Biochemist: The target is a 2OG-Fe(II) oxygenase from Erythrobacteraceae, possibly just one domain of it: MELRLPPAGDASDALHAEFAATGRCTIPGVLADGDADRLASYLEKHQGWYRIRGFDKNRFDLLPEAERDTDSQVQADHAEIDRYIADDSSQTFAFLYDALPMIPAALAGEPGSPLAALRQALIAFAPELAMLTGLPLSGKVEVQATRYRTGDFLSRHHDGPSDDRKVAMVLGLTRDWCVDWGGNLLFAQGDRLSGYSPGWNRLDLFQVPQDHSVTRVTSSAPAPRLAVSGWFLG

The starting design is a 73-residue minibinder: SSKPRPRISNEGVDRIVEEMKKHPEKFEDYTDDEESISFIAIAEDRGIRYRVYIIIIKRTGNIYIISYPIKEN

Backbone model:
Amino acid sequence: MELRLPPAGDASDALHAEFAATGRCTIPGVLADGDADRLASYLEKHQGWYRIRGFDKNRFDLLPEAERDTDSQVQADHAEIDRYIADDSSQTFAFLYDALPMIPAALAGEPGSPLAALRQALIAFAPELAMLTGLPLSGKVEVQATRYRTGDFLSRHHDGPSDDRKVAMVLGLTRDWCVDWGGNLLFAQGDRLSGYSPGWNRLDLFQVPQDHSVTRVTSSAPAPRLAVSGWFLG
Amino acid sequence: SSKPRPRISNEGVDRIVEEMKKHPEKFEDYTDDEESISFIAIAEDRGIRYRVYIIIIKRTGNIYIISYPIKEN
Repeated sequence: MELRLPPAGDASDALHAEFAATGRCTIPGVLADGDADRLASYLEKHQGWYRIRGFDKNRFDLLPEAERDTDSQVQADHAEIDRYIADDSSQTFAFLYDALPMIPAALAGEPGSPLAALRQALIAFAPELAMLTGLPLSGKVEVQATRYRTGDFLSRHHDGPSDDRKVAMVLGLTRDWCVDWGGNLLFAQGDRLSGYSPGWNRLDLFQVPQDHSVTRVTSSAPAPRLAVSGWFLG
Repeated sequence: SSKPRPRISNEGVDRIVEEMKKHPEKFEDYTDDEESISFIAIAEDRGIRYRVYIIIIKRTGNIYIISYPIKEN
């Protein structure tokens, strides 16, 4: 499994220029189609997701066996988080989604998982990404698979301050997504909005820190938003 | 109609972590390596006891809490 830049030339130069100008870029077709298909199929069929929720910057509650959640329980989780946000007069960092940790210990428990191959491919990609971004990257990564079901979200935050997190990433593994279904990676600056709807085999990259969110997945979405997200470390 | 899942208060988590630092030998599966401190504790929220696996990431200070309900006889 290997992540690929566009061939040297206009497309590669355009990625460099976009990142230099905005601190953001996207790389379409970043994996071979067979590898992207294998990853997406694995995530779609997986039965060990953790329901992850955060009400504070430093605390994450993980609830095993997310597949066993009832609609009533999911609704109650959203209502609790919404009340928590409403009770705090400051901008509250909060989120609710499903996650699969991609730390070595978790991947060792999942033999044959394509997530292990992806983690190694991300590590191997860091030198090319360092050249693309002009940022010092160590080759260390902090990543997880994510699944956003109806109503799931990640509120506005910037991933910093941290000297270690240099480039944030979202590898989209979601087919045929309509922008109306939410789950959009959103960058807001005043009244201007920019960002990316969930992609298929597209790597979205942005420099840390930048304010961003993942907007709520709507009830119209026919399937979950699937991605691998995290950071390349310095 | 469904009740929210139990969530241990921040004060409750702080108390557990402080007790773990004083007496790590009393906590099941205690591990202290270069990346994290992890252990198992019993916590309570609204009268329900939970077996919790706590992971403290040293680099960030982030606390991951995996909660497994305990059924009383």

How does it sit?

Structural biologist: The binder's fourth strand pairs with a target strand, with I63, I65 and S67 making backbone hydrogen bonds along target N58, F60 and L62. Nearer the binder's N terminus, R5 forms a salt bridge with target D69, while I8, N10 and V13 gather around target R59. All structures and binding changes here are computed predictions, with nothing measured in the lab.

Biochemist: The first round edits the binder with S2->N and I8->R. Which way does binding move?

Structural biologist: Sharply downward, in the prediction. In the parent sequence, S2 grazes target S72 and Q73, and the I8 backbone hydrogen-bonds to target R59. The variant finds no reliable pose. A new arginine might repel target R59, but the two edits can't be separated.

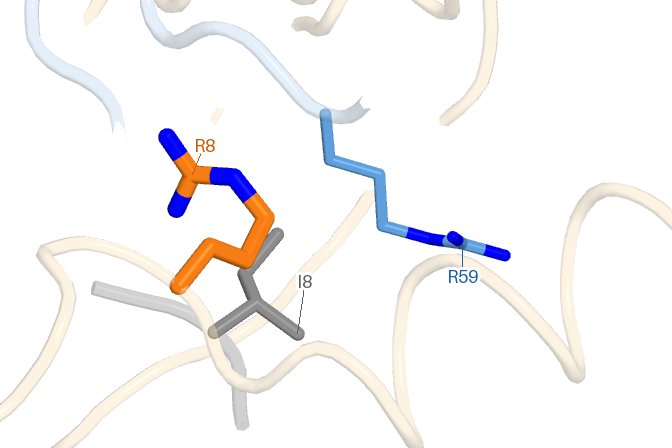
I8->R near target R59, with the old side chain gray, the new one orange and target residues blue. Dashes in these pictures mark polar contacts in a single prediction; the discussion ignores those that don't recur across predictions.

Biochemist: Would P4->D with I8->L help or hurt?

Structural biologist: Hurt, the prediction says. Binder L8 keeps the backbone bond to target R59, but D4 loses proline's light touch on target Q73, A76 and E80. Aspartate may loosen the loop or repel that glutamate, though the leucine could also contribute.

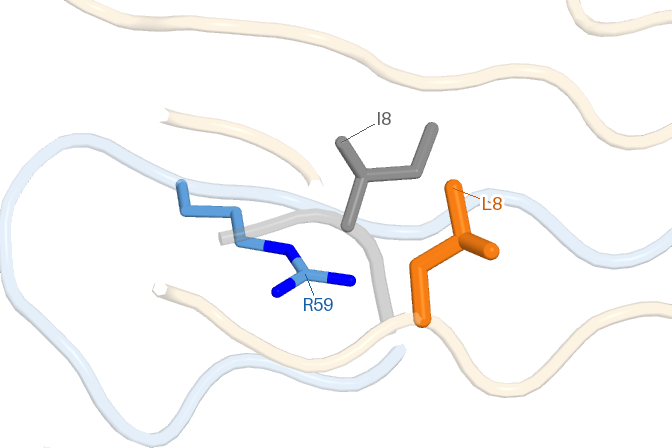
I8->L beside target R59.

Biochemist: Would R5->K with I65->E weaken the grip?

Structural biologist: Yes, predicted binding drops steeply, and no dependable pose emerges. Binder R5 normally lies against target L63 and pairs with D69, while binder I65 rests on target R59 within the paired strand. Glutamate is a poorer strand former than isoleucine, but either edit could be responsible.

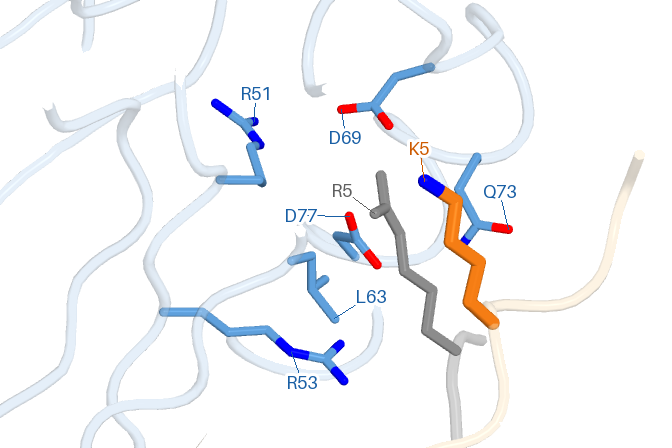
R5->K overlaid on the parent's pose, near target L63, D69 and Q73.

Biochemist: In what direction do R5->F and I8->E take it?

Structural biologist: Far down, as modelled. Binder E8 retains the backbone bond to target R59. F5 only brushes target L63 and has no charge to pair with D69. That lost salt bridge is a plausible cause, though this pair of edits doesn't isolate it.

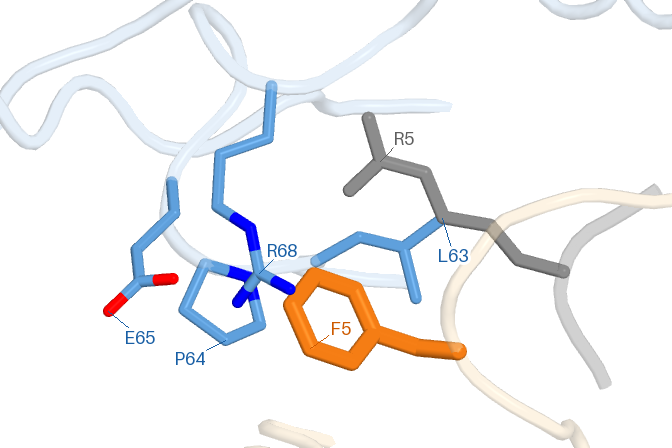
R5->F near target L63, P64, E65 and R68, with the old binder overlaid on the new pose.

Biochemist: Is N10->T a help or a hindrance?

Structural biologist: A predicted hindrance. In the binder's first helix, asparagine hydrogen-bonds to target D56 and R59, whereas threonine keeps only R59, perhaps for lack of reach. Binder R7 gains a salt bridge to target D69, but binder I66 comes off target L62.

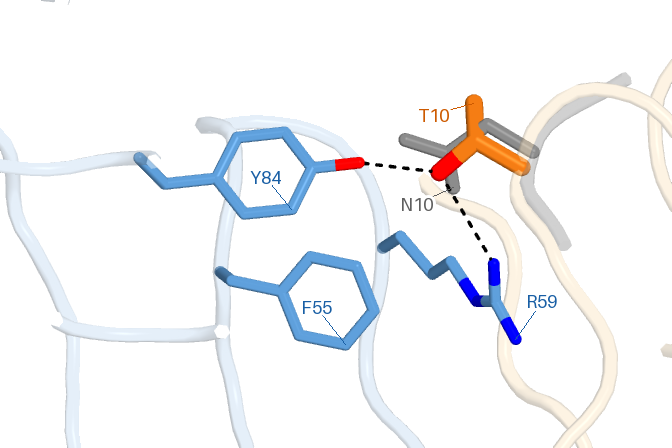
N10->T near target F55, R59 and Y84, with the old binder overlaid on the new pose.

Biochemist: Does I8->V cost any grip?

Structural biologist: No, binding is expected to hold about steady. The backbone bonds from binder position 8 to target R59 and from binder S67 to target L62 both disappear, so neither seems essential here. The parent sequence stays as it is.

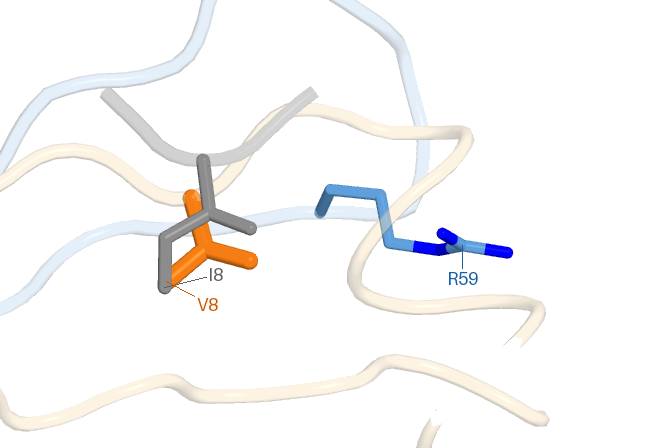
I8->V beside target R59.

Biochemist: Which way does T60->S shift binding?

Structural biologist: Upward, by prediction, so it enters the parent sequence. In this binder loop, threonine has no lasting target contact and serine just skims target N58. Elsewhere, binder P4 settles on target D77, binder R7 on target D61, and binder R5 bonds to the target's E65 backbone. Binder I8 and N10 lose their hydrogen bonds to target R59. The benefit looks indirect, perhaps through a more accommodating loop.

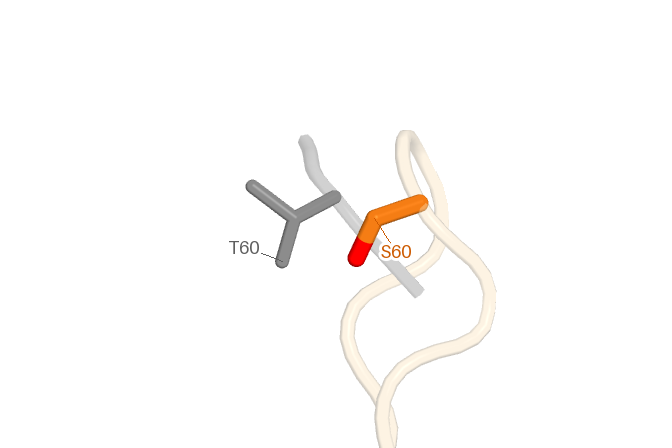
T60->S, with no target residue close enough to draw.

Biochemist: Would I66->K help or hurt?

Structural biologist: Neither, really, in the model, and it isn't kept. Isoleucine on the binder's fourth strand touches target Y50 and L62. Lysine gives up L62 but lies along Y50 and hydrogen-bonds to it, which may be an even trade.

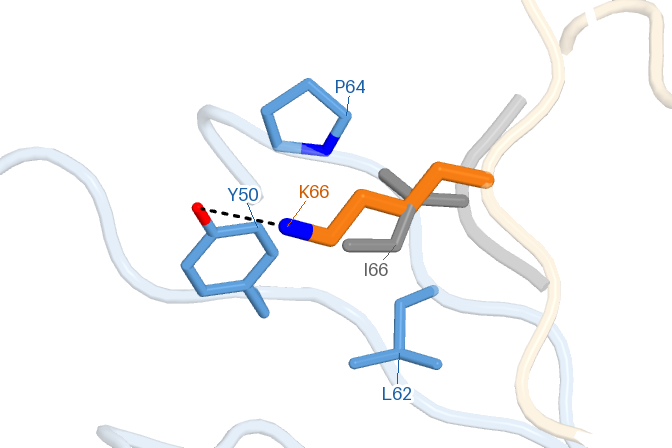
I66->K with target Y50, L62 and P64.

Biochemist: Would R7->K loosen the hold?

Structural biologist: Yes, the predicted loss is large. Both side chains lie against target R53, D61 and L63, but the salt bridge moves from target D77 to D61. Binder P4 also leaves target D77, and binder R5 loses contacts with target E65 and D69. Arginine's longer reach and broad charged tip may hold this whole loop in place.

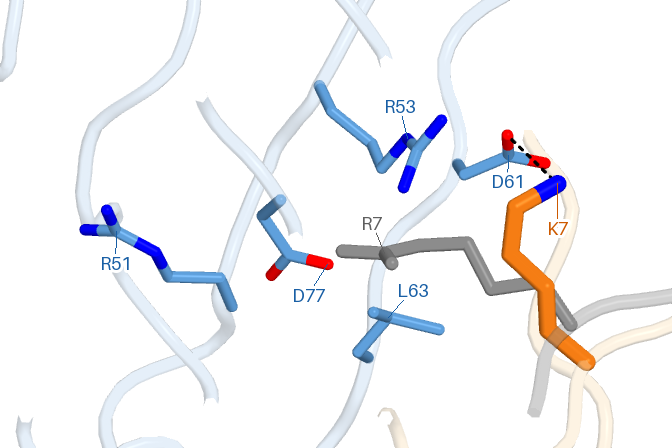
R7->K among target R53, D61, L63 and D77.

Biochemist: What direction for R5->E with I65->V?

Structural biologist: Steeply downward in the prediction, with no trustworthy pose. Binder R5 has been bonding to the backbone of target P64 and E65 and pairing with D69, which glutamate would probably repel. Valine also shrinks the binder side chain against target R59, so the blame is unresolved.

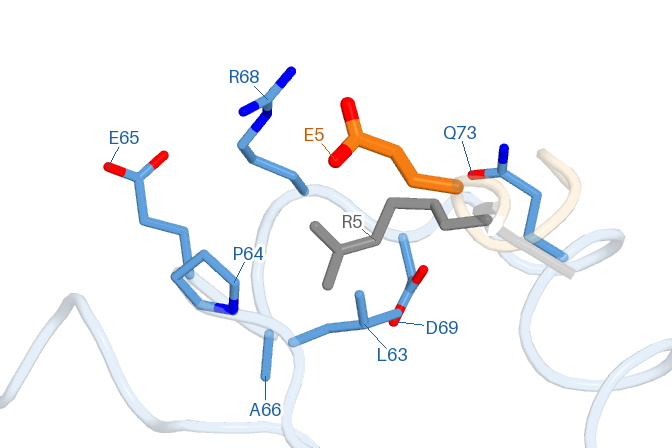
R5->E overlaid on the parent's pose, near target P64, E65, R68 and D69.

Biochemist: Does R5->I alone help or hurt?

Structural biologist: It's predicted to hurt badly. Isoleucine replaces none of arginine's packing, hydrogen bonds or salt bridge, and binder P4 and S67 lose contacts too. This single edit suggests that binder position 5 needs a long, positive hydrogen-bond donor.

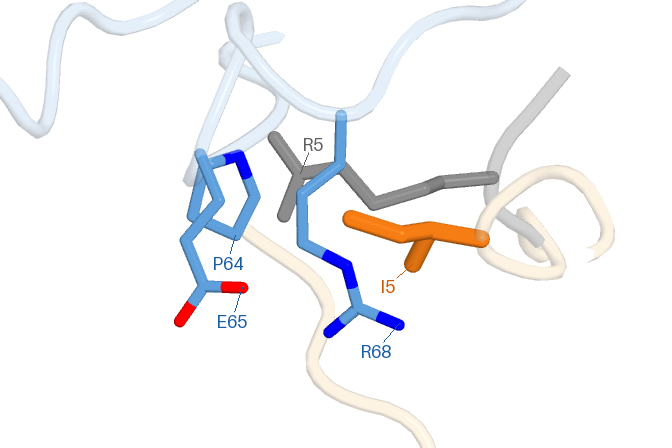
R5->I near target P64, E65 and R68, with the old binder overlaid on the new pose.

Biochemist: Would I63->Q harm the grip?

Structural biologist: Yes, modelled binding is far weaker. Binder I63 makes backbone bonds with target N58 and F60 and leans on target R59. Glutamine holds none of these, and the pose shifts. Isoleucine branches right next to the backbone, which favors a strand and may keep this pairing aligned.

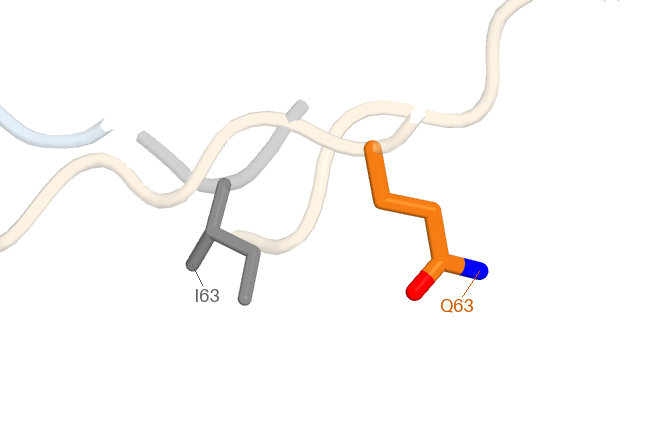
I63->Q with the old binder overlaid on the new pose and no target residue close enough to draw.

Biochemist: Where does binding go with G12->A and I65->Y?

Structural biologist: Up, according to the prediction, and both join the parent sequence. Binder Y65 keeps the strand bonds and spreads its packing from target R59 onto F60 and D61. The pose shifts, with binder S2 and R5 making backbone bonds to target S72 and Q73, while R5 releases target P64 and E65. Binder position 12 has no steady target contact either way, but alanine could stabilize its helix, so neither edit gets sole credit.

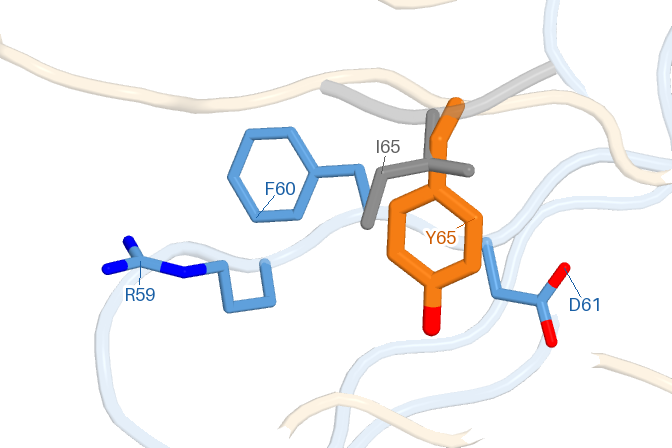
I65->Y against target R59, F60 and D61.

Biochemist: On this parent sequence, would N10->T help or hurt?

Structural biologist: Hurt, as computed. Both residues now simply rest on target R59, so local contacts don't explain it. Farther away, binder I55 and I57 lose packing on the target's P104 and L107 patch. Threonine is a poor helix former and might subtly alter how the binder sits.

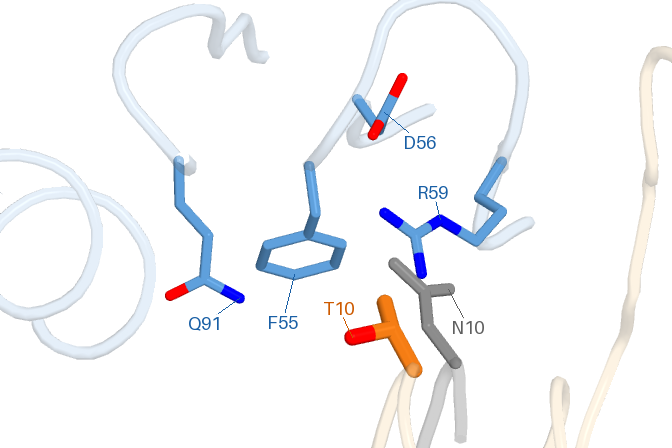
N10->T near target F55, D56, R59 and Q91.

Biochemist: Does Y68->R weaken the hold?

Structural biologist: No, it's expected to strengthen it, and it's carried forward. On the binder's fourth strand, tyrosine only grazes target P64, whereas arginine forms a salt bridge with target E67. Binder R5 now pairs with that glutamate too, and the binder's K3 backbone bonds to target R68. Positive charge seems to suit this acidic spot.

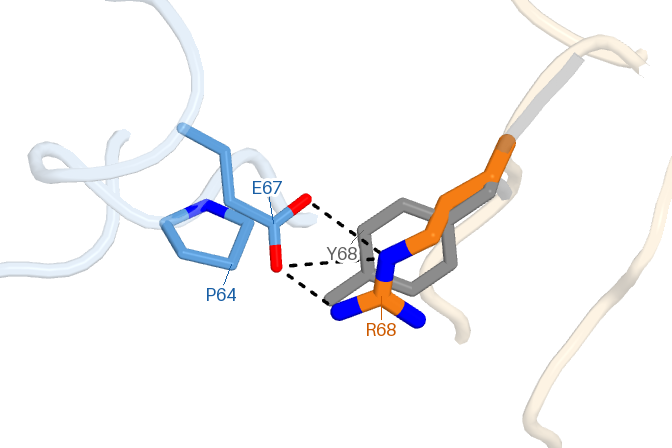
Y68->R beside target P64 and E67.

Biochemist: Which direction for Y64->F?

Structural biologist: No real predicted change, so tyrosine stays. Either binder ring nestles against target F60, L62, P104 and L107. In such a hydrophobic patch, the hydroxyl apparently adds little.

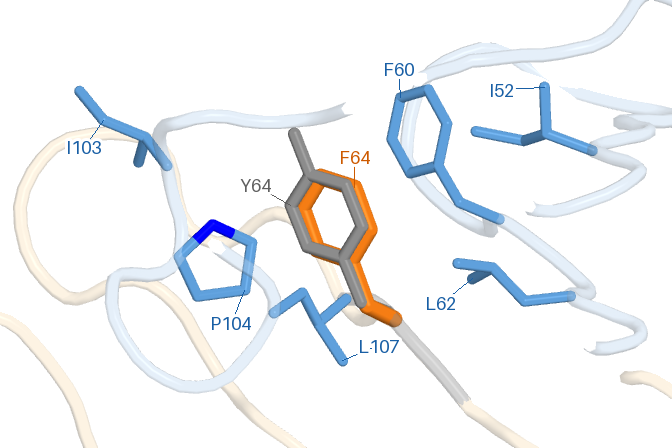
Y64->F among target F60, L62, P104 and L107.

Biochemist: Is I63->L helpful or harmful?

Structural biologist: Harmful, in the prediction. Leucine keeps the strand bonds and the packing on target R59, so the immediate contacts offer no explanation. Elsewhere, binder R5 trades target E67 for backbone bonds to P64 and E65, and binder K3 and I55 lose contacts. As with glutamine, losing the branch next to the backbone may matter.

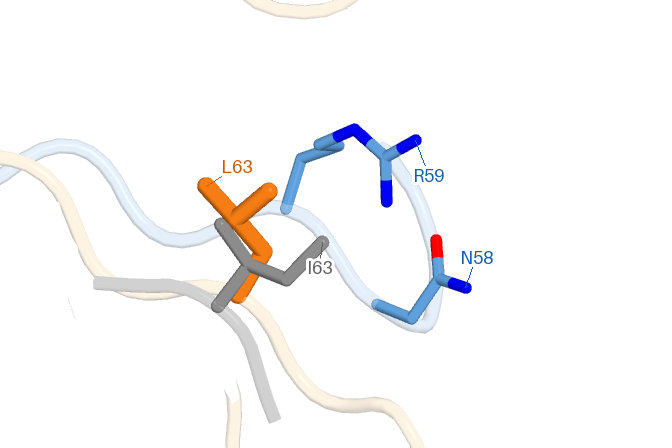
I63->L beside target N58 and R59.

Biochemist: Which design comes out best?

Structural biologist: The one carrying G12->A, T60->S, I65->Y and Y68->R. It has a confidently modelled interface and is predicted to bind far better than the start: SSKPRPRISNEAVDRIVEEMKKHPEKFEDYTDDEESISFIAIAEDRGIRYRVYIIIIKRSGNIYYISRPIKEN

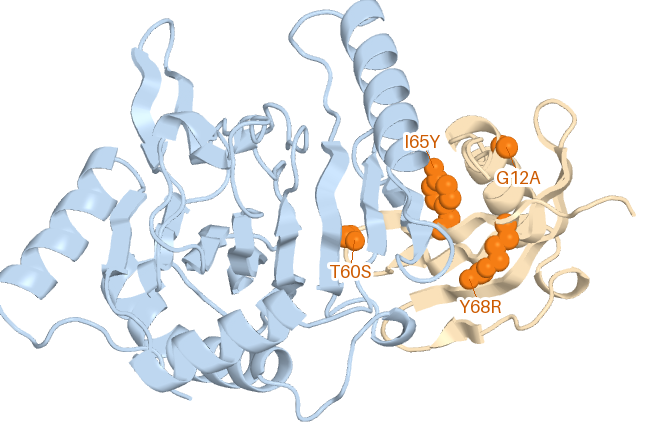
The final complex, with the target pale blue, the binder pale orange and side chains that differ from the start as orange spheres.

Biochemist: So what does this target want from a binder?

Structural biologist: The predictions favor a strand paired along target N58 to L62. On the binder, that means isoleucine at 63 and an aromatic ring at 64, which shares the target's hydrophobic P104 and L107 patch with binder I55 and I57. Tyrosine at 65 is favored in combination with alanine at 12, and serine beats threonine at 60.

They also favor arginines at binder positions 5, 7 and 68, with 5 and 68 facing target E67, and 7 reaching target D61 and D77. There is some latitude in the binder, since valine at 8, lysine at 66 and phenylalanine at 64 each change little. The predictions argue against replacing binder R5, shortening R7 to lysine, putting threonine at 10, or using glutamine or leucine at 63. At this site, keeping a side chain's charge or hydrophobicity may not be enough if its shape changes.